Client: The target is a DUF2794 domain-containing protein from Rhodobacterales: MTFTQLHQPFPEQVSFHRTELSVIMSLYGRMVAAGEWRDYGISSLRDFAVFSIFKRTAENPIYKIEKRPKLRMKQGQYALVGIDGQVLKRGNDLKSVLRVLERKLIRIVD

The starting nanobody, numbered sequentially along its chain, is: QVQLVESGGGLVQAEGSLRLSCLVSGDQVVLQEHGWYRQAPGKQREFVARIVVPNMDAYADSVRGRFTISKDNSKKTLYLQMGSLQPEDTAVYYCRLHNNEMYWGQGTQVTVSS

A model of the two together, with the target as the first chain:
Amino acid sequence: MTFTQLHQPFPEQVSFHRTELSVIMSLYGRMVAAGEWRDYGISSLRDFAVFSIFKRTAENPIYKIEKRPKLRMKQGQYALVGIDGQVLKRGNDLKSVLRVLERKLIRIVD
Amino acid sequence: QVQLVESGGGLVQAEGSLRLSCLVSGDQVVLQEHGWYRQAPGKQREFVARIVVPNMDAYADSVRGRFTISKDNSKKTLYLQMGSLQPEDTAVYYCRLHNNEMYWGQGTQVTVSS
């Protein structure tokens, strides 16, 4: 007889899908290999999910990648946010939003 | 307001084991990323292990295969099971919670004697 454990309801939270994380982690890995980034953090919050990027482990993040589904029908659900909180790019295509960072990687390698 | 309290540190001989705990209190967010970091005297704080829901675990190369991170959401507690301990693992171990902001615990000392 198999007994299934009862699960308690959890508050609704926004999270990155596995495919979204795959896109983010692919870029992250390349930037780590280039020596630019050292650590990351991921959070799921009520209104958004965030992937924070750190140049040094115990310092503030230098970039944040946000997912806000409520903005999908407006300016776009994905955003790249810079160190001072400014939105560097927003849109509904995650890869397009992240191309800003890929352009930085090309310049660093050169 | 979020607070983190680590426990379970102590003195242990090489090849021994310890289990660290990190209790999260305060504003209750079901968080997907909890992590362990450590800092040896005179060194920078370094990543040890993190767990991200769903089951996205990562380990520093120096501890892979020896340490296991886990959490119990019902107890709001993050664990680090440390096995095959070596003197090089001697450090203050810190729990970190990432919730758009970073929260750190006070740390717990782990000392591994030869």
């Amino acid at each position: 007889m198999t007994f299934t454990q009862l699960h308690q309801p959890f508050p609704e939270q926004v999270s990155f899908h596995r495919t979204e994380l795959s896109v983010i982690m692919s870029l992250y890995g390349r930037m780590v290999a280039a020596g630019e980034w050292r650590d990351y953090g991921i959070s799921s919050l009520r209104d958004f999910a965030v992937f924070s990027i750190f140049k040094r482990t115990a310092e503030n993040p230098i970039y944040k990648i946000e997912k806000r589904p409520k903005l999908r029908m407006k300016q776009g659900q994905y955003a790249l946010v810079g160190i001072d909180g400014q939105v560097l790019k927003r849109g509904n295509d995650l890869k397009s939003v992240l191309r800003v960072l890929e352009r930085k990687l090309i310049r660093i390698v050169d | 307001q979020v607070q983190l309290v680590e426990s379970g540190g102590g003195l242990v001989q090489a090849e021994g084991s310890l289990r660290l705990s990190c209790l999260v209190s305060g504003d209750q967010v079901v968080l997907q990323e909890h992590g362990w970091y450590r800092q040896a005297p005179g060194k920078q704080r370094e990543f040890v292990a993190r767990i991200v829901v769903p089951n996205m675990d990562a380990y520093a190369d120096s501890v892979r295969g020896r340490f296991t991170i886990s959490k119990d959401n019902s107890k709001k507690t993050l664990y680090l099971q440390m096995g095959s301990l070596q003197p090089e693992d001697t450090a203050v171990y810190y729990c970190r919670l990432h919730n758009n902001e970073m929260y750190w615990g006070q740390g717990t000392q782990v000392t591994v004697s030869s």

Consultant: All structures and binding effects here are computed estimates, untested by experiment.

Client: What does V29I+R50I do?

Consultant: Predicted binding is greatly reduced, and no reliable pose emerges. The binder's Arg50, in CDR2, forms a salt bridge with target Asp39, lies against Tyr40 and hydrogen-bonds to its backbone. Isoleucine can make neither polar link, which may explain the loss. Val29 in CDR1 has no lasting contact.

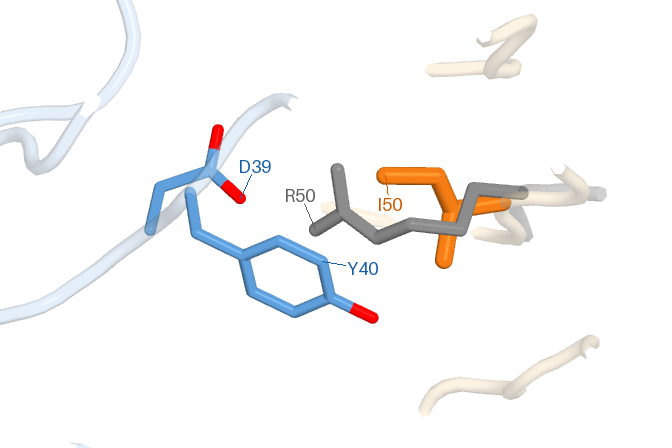
R50I overlaid on the starting pose near Asp39 and Tyr40, with the old side chain gray, the new orange and target residues blue. The close-ups each come from a single predicted structure, whose polar contacts are dashed; some don't hold up in repeat predictions, and the text doesn't count them.

Client: And Q32L+M56Q?

Consultant: The modelled interface deteriorates sharply, leaving the placement uncertain. Gln32 in CDR1 hydrogen-bonds to target Gln13 and the Ser44 backbone, which leucine's side chain cannot do. Met56 in CDR2 only grazes target Ile42. Either substitution could be responsible.

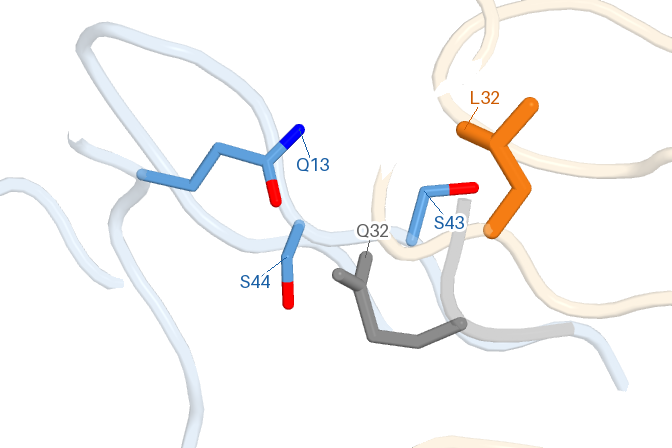
Q32L overlaid on the starting pose beside target Gln13, Ser43 and Ser44.

Client: What about L31V+E33P, both in CDR1?

Consultant: A large predicted loss, with no dependable pose. Leu31 makes no stable contact, but Glu33 rests against target Gly41 and hydrogen-bonds to the Ile42 backbone. Proline would forfeit that bond and might distort the loop.

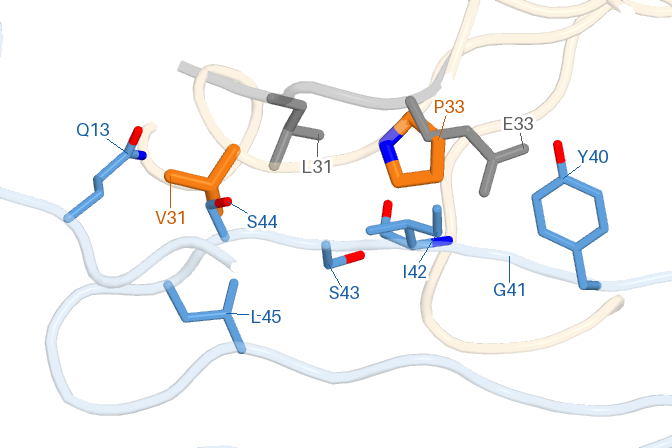
L31V+E33P overlaid on the starting pose near target Gly41, Ile42 and Ser44.

Client: How does E33F+H98N fare?

Consultant: It is predicted to diminish binding severely, and the arrangement becomes doubtful. His98 in CDR3 lies against target Gly41, Ile42 and Ser52 and hydrogen-bonds to Ser43 and Ser52. The smaller asparagine may not span that site, while phenylalanine removes Glu33's polar group.

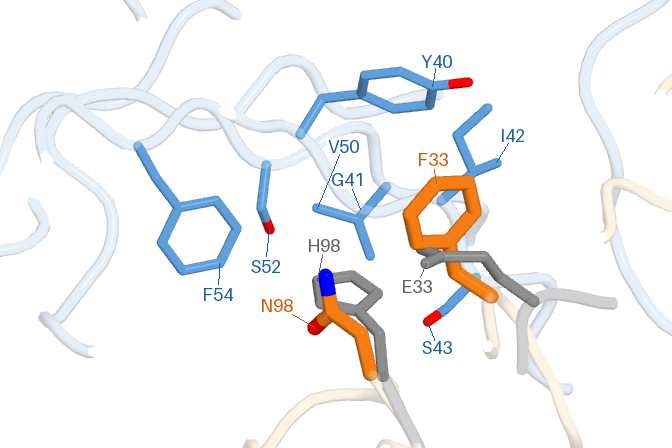
E33F+H98N overlaid on the starting pose near target Gly41, Ile42, Ser43 and Ser52.

Client: And V52T+N100D?

Consultant: The predicted effect is strongly negative, without a trustworthy pose. Val52 in CDR2 touches target Ile42. Asn100 in CDR3 nestles against target Leu45, Phe48 and Val50 and hydrogen-bonds to Ser43 and Lys64. Both replacements preserve shape but add polarity beside hydrophobic residues, which may be costly even with Lys64 near the aspartate.

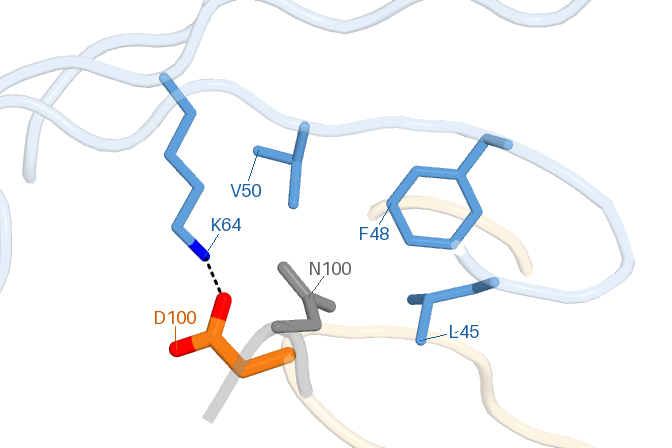
N100D among target Leu45, Phe48, Val50 and Lys64.

Client: What happens with R50T+P54L?

Consultant: Predicted binding falls steeply, and the nanobody finds no clear position. Threonine is short and neutral, so it cannot replace Arg50's salt bridge to target Asp39. Pro54 has no regular contact, though replacing it could reshape CDR2.

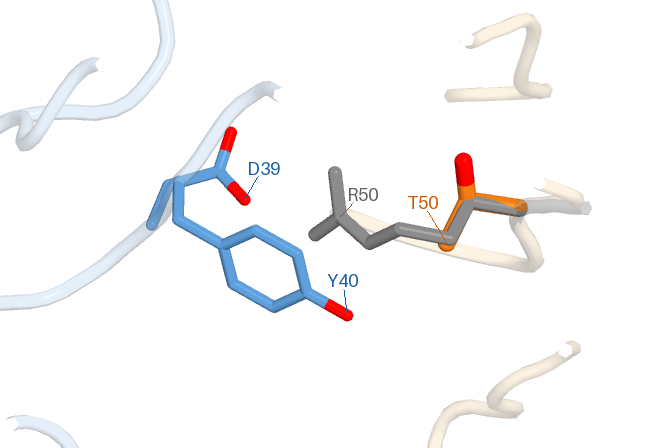
R50T overlaid on the starting pose beside target Asp39 and Tyr40.

Client: What about V30F+A58T?

Consultant: A large predicted gain makes this candidate the current lead. In CDR1, Val30 brushes target Pro11, Gln13 and Ser44, whereas Phe30 has no persistent contact. CDR2's Thr58 skims target Tyr40, as the alanine does. Elsewhere, framework Trp104 now meets the target's own Ala58, and binder Gln32 stops nestling against Ser44. These contacts do not readily explain the gain, and neither substitution can be credited alone.

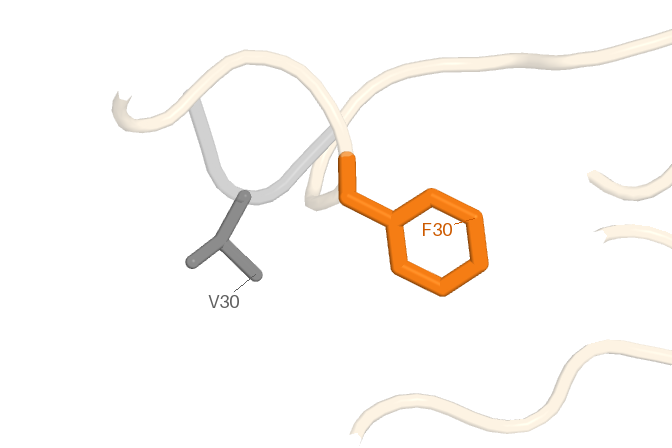
V30F with the old binder overlaid on the new pose and no target residue close enough to draw.

Client: Building on that, R50E+R96K?

Consultant: Predicted binding is much reduced against the current lead, with no credible pose. Like Arg50, CDR3's Arg96 pairs with target Asp39 and hydrogen-bonds to the Tyr40 backbone. Glutamate probably repels Asp39, while lysine keeps the charge but lacks arginine's broad hydrogen-bonding group.

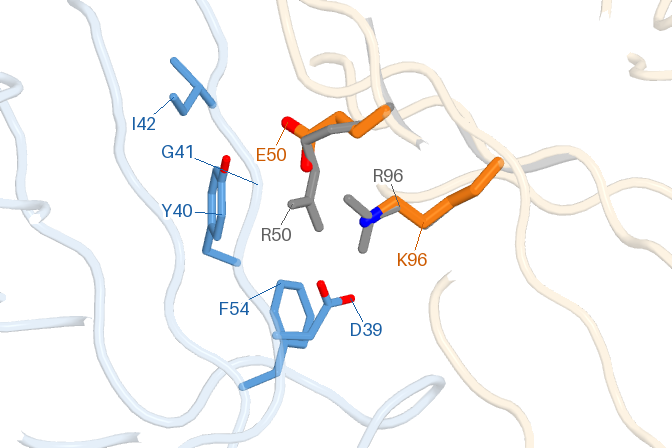
R50E+R96K overlaid on the current lead's pose near target Asp39 and Tyr40.

Client: And V52T+N99S?

Consultant: The modelled interface deteriorates badly and its geometry is uncertain. Asn99 in CDR3 only lightly touches target Ser43 and Leu45, though it might support its loop. V52T again puts a hydroxyl where valine meets target Ile42, making it a suspect, but it is never tried alone.

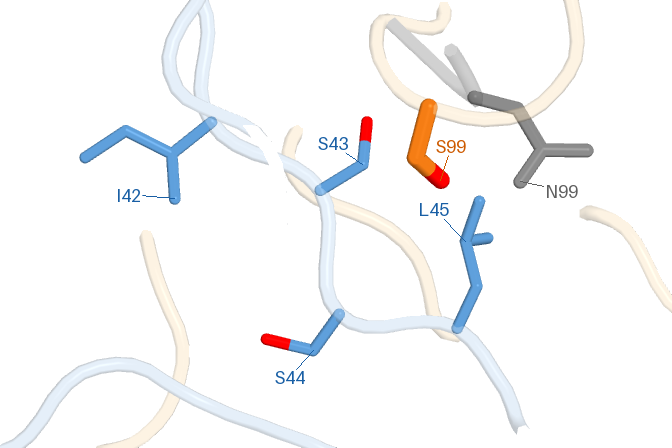
N99S overlaid on the current lead's pose near target Ser43 and Leu45.

Client: How about M56F+M102L?

Consultant: Predicted binding is improved, and this becomes the current lead. Met56 has no consistent contact in the previous lead, whereas Phe56 settles against target Ile42. In CDR3, Leu102 keeps methionine's contact with target Phe54. The added hydrophobic contact plausibly helps, although leucine's fit may also contribute.

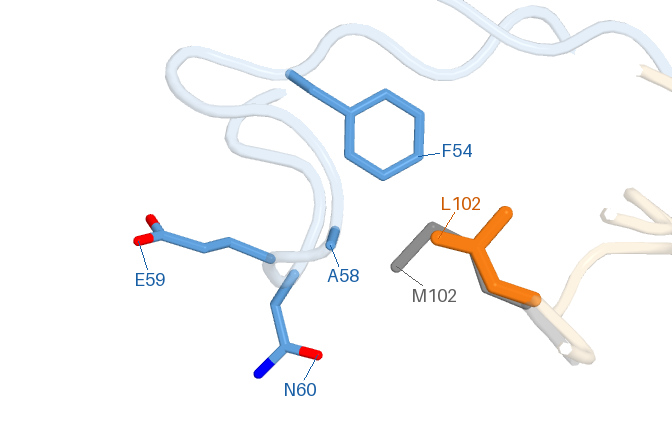
M102L beside target Phe54, Ala58 and Glu59.

Client: From there, R96N+N100D?

Consultant: That pair is predicted to diminish binding greatly, leaving no convincing pose. Asn96 cannot keep the salt bridge to target Asp39, and Asp100 again brings charge to a site lined by target Leu45 and Phe48. Both could contribute.

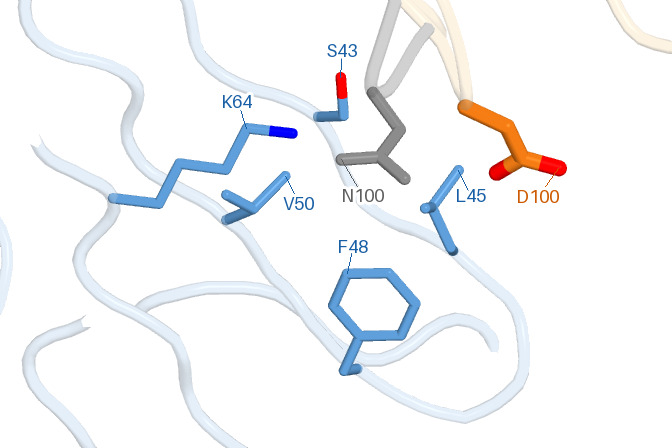
N100D overlaid on the current lead's pose near target Leu45, Phe48 and Lys64.

Client: What does R50H+N100F give?

Consultant: A heavy predicted loss, with the binder's placement unresolved. Histidine is shorter than Arg50 and mostly neutral, so likely a poor partner for target Asp39. Phenylalanine might suit target Leu45 and Phe48, but it is bulky and gives up Asn100's side-chain hydrogen bond to Lys64.

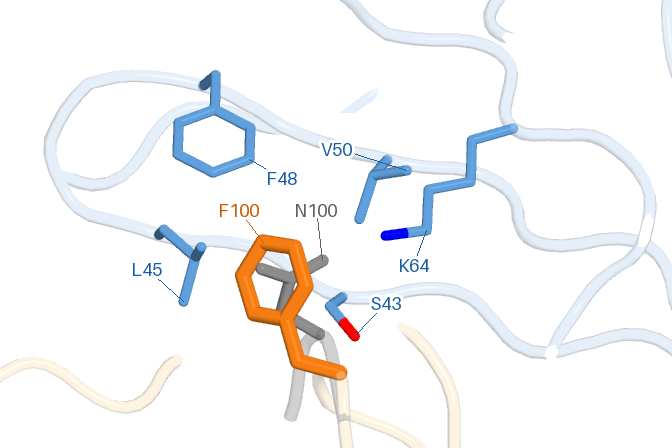
N100F among target Ser43, Leu45, Phe48 and Lys64.

Client: And R50H+L102V?

Consultant: The predicted effect is again strongly negative, and no pose is reliable. Histidine presumably weakens the pairing with target Asp39, while valine may fall short of target Phe54, which Leu102 reaches.

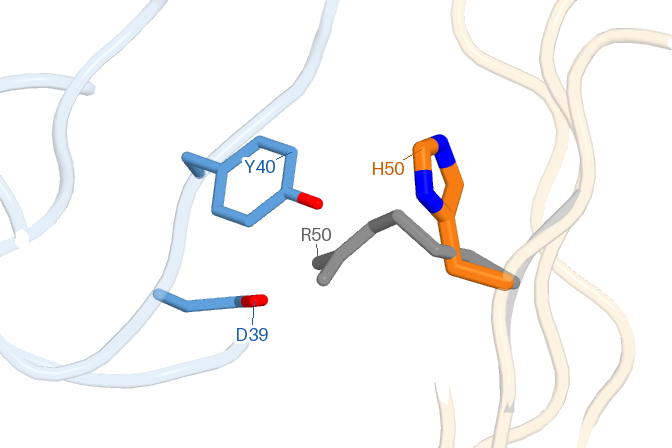
R50H overlaid on the current lead's pose beside target Asp39 and Tyr40.

Client: What about Q32L+R96W?

Consultant: Predicted binding drops far below the current lead's, without a well-defined complex. Leucine removes Gln32's hydrogen bond to the target's Ser44 backbone. Tryptophan puts a large neutral ring where Arg96 meets target Asp39, probably disrupting that charged cluster.

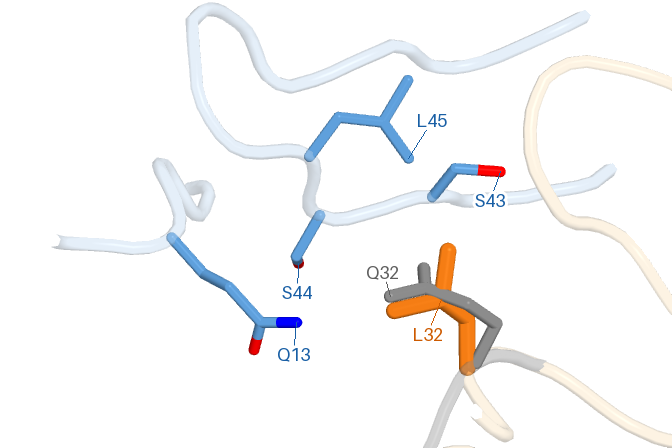
Q32L overlaid on the current lead's pose near target Gln13 and Ser44.

Client: And Q32F+L102N?

Consultant: The modelled interface deteriorates markedly, and the pose is in doubt. Phenylalanine cannot supply Gln32's bond to target Ser44 either, and polar asparagine seems a poorer neighbor than leucine for the target's Phe54 ring.

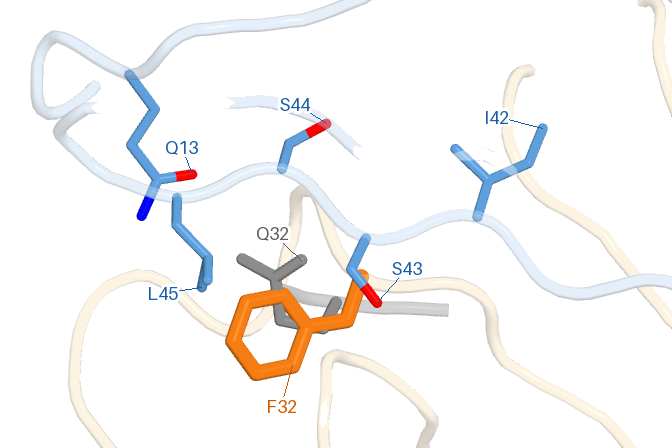
Q32F near target Gln13, Ser43 and Ser44.

Client: How does T58N+L102A do?

Consultant: It brings a large predicted loss and no secure pose. Thr58 has only a glancing contact with target Tyr40, so the likelier cause is alanine being too small to cover target Phe54. An indirect effect of Asn58 remains possible.

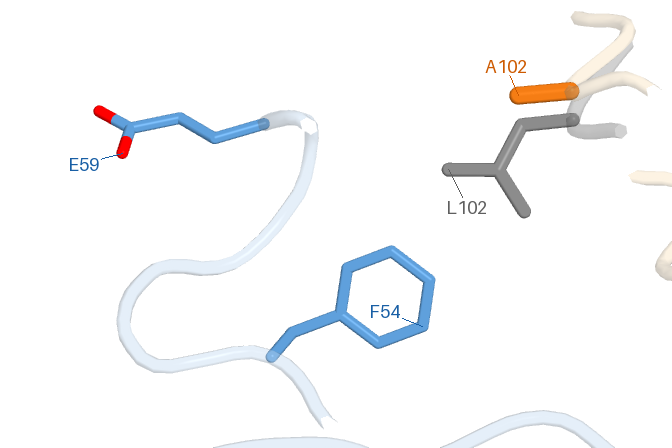
L102A overlaid on the current lead's pose near target Phe54 and Glu59.

Client: Which design is best overall?

Consultant: The one carrying V30F+M56F+A58T+M102L. Its predicted binding is greatly improved over the start, and its interface is modelled with confidence: QVQLVESGGGLVQAEGSLRLSCLVSGDQVFLQEHGWYRQAPGKQREFVARIVVPNFDTYADSVRGRFTISKDNSKKTLYLQMGSLQPEDTAVYYCRLHNNELYWGQGTQVTVSS

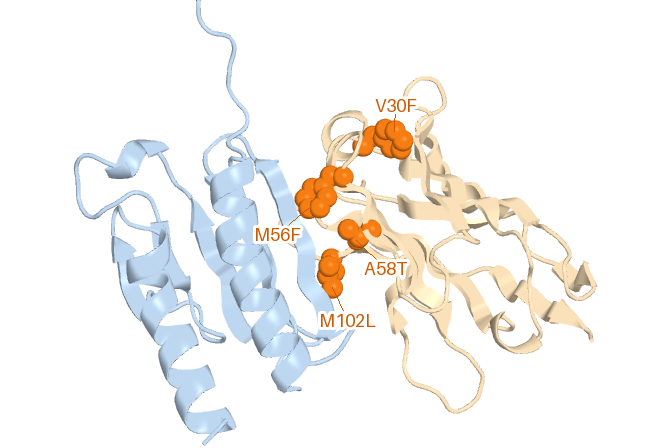
The final complex, with the target pale blue, the binder pale orange and side chains that differ from the start as orange spheres.

Client: So what does this target want from a binder?

Consultant: The predictions favor a polar core along the target's strand from Asp39 to Ser44. Binder Arg50 and Arg96 pair with Asp39 and bond to the Tyr40 backbone, while framework Tyr37 also hydrogen-bonds to Asp39. Binder Gln32, Glu33 and His98 add hydrogen bonds along Ile42, Ser43 and Ser44, and the small, neutral Asn100 reaches target Lys64.

Around that core they favor hydrophobic side chains: Val52 and Phe56 against target Ile42, Leu102 against target Phe54, and Trp104 against target Ala58. Binder Phe30 and Thr58 are favored together, for unclear reasons.

Since every substitution comes paired, the individual warnings are inferences. The predictions argue against replacing either arginine, removing the hydrogen-bonding groups at binder positions 32 and 33, shrinking His98, adding polarity at 52, adding charge or bulk at 100, and putting a small or polar residue at 102.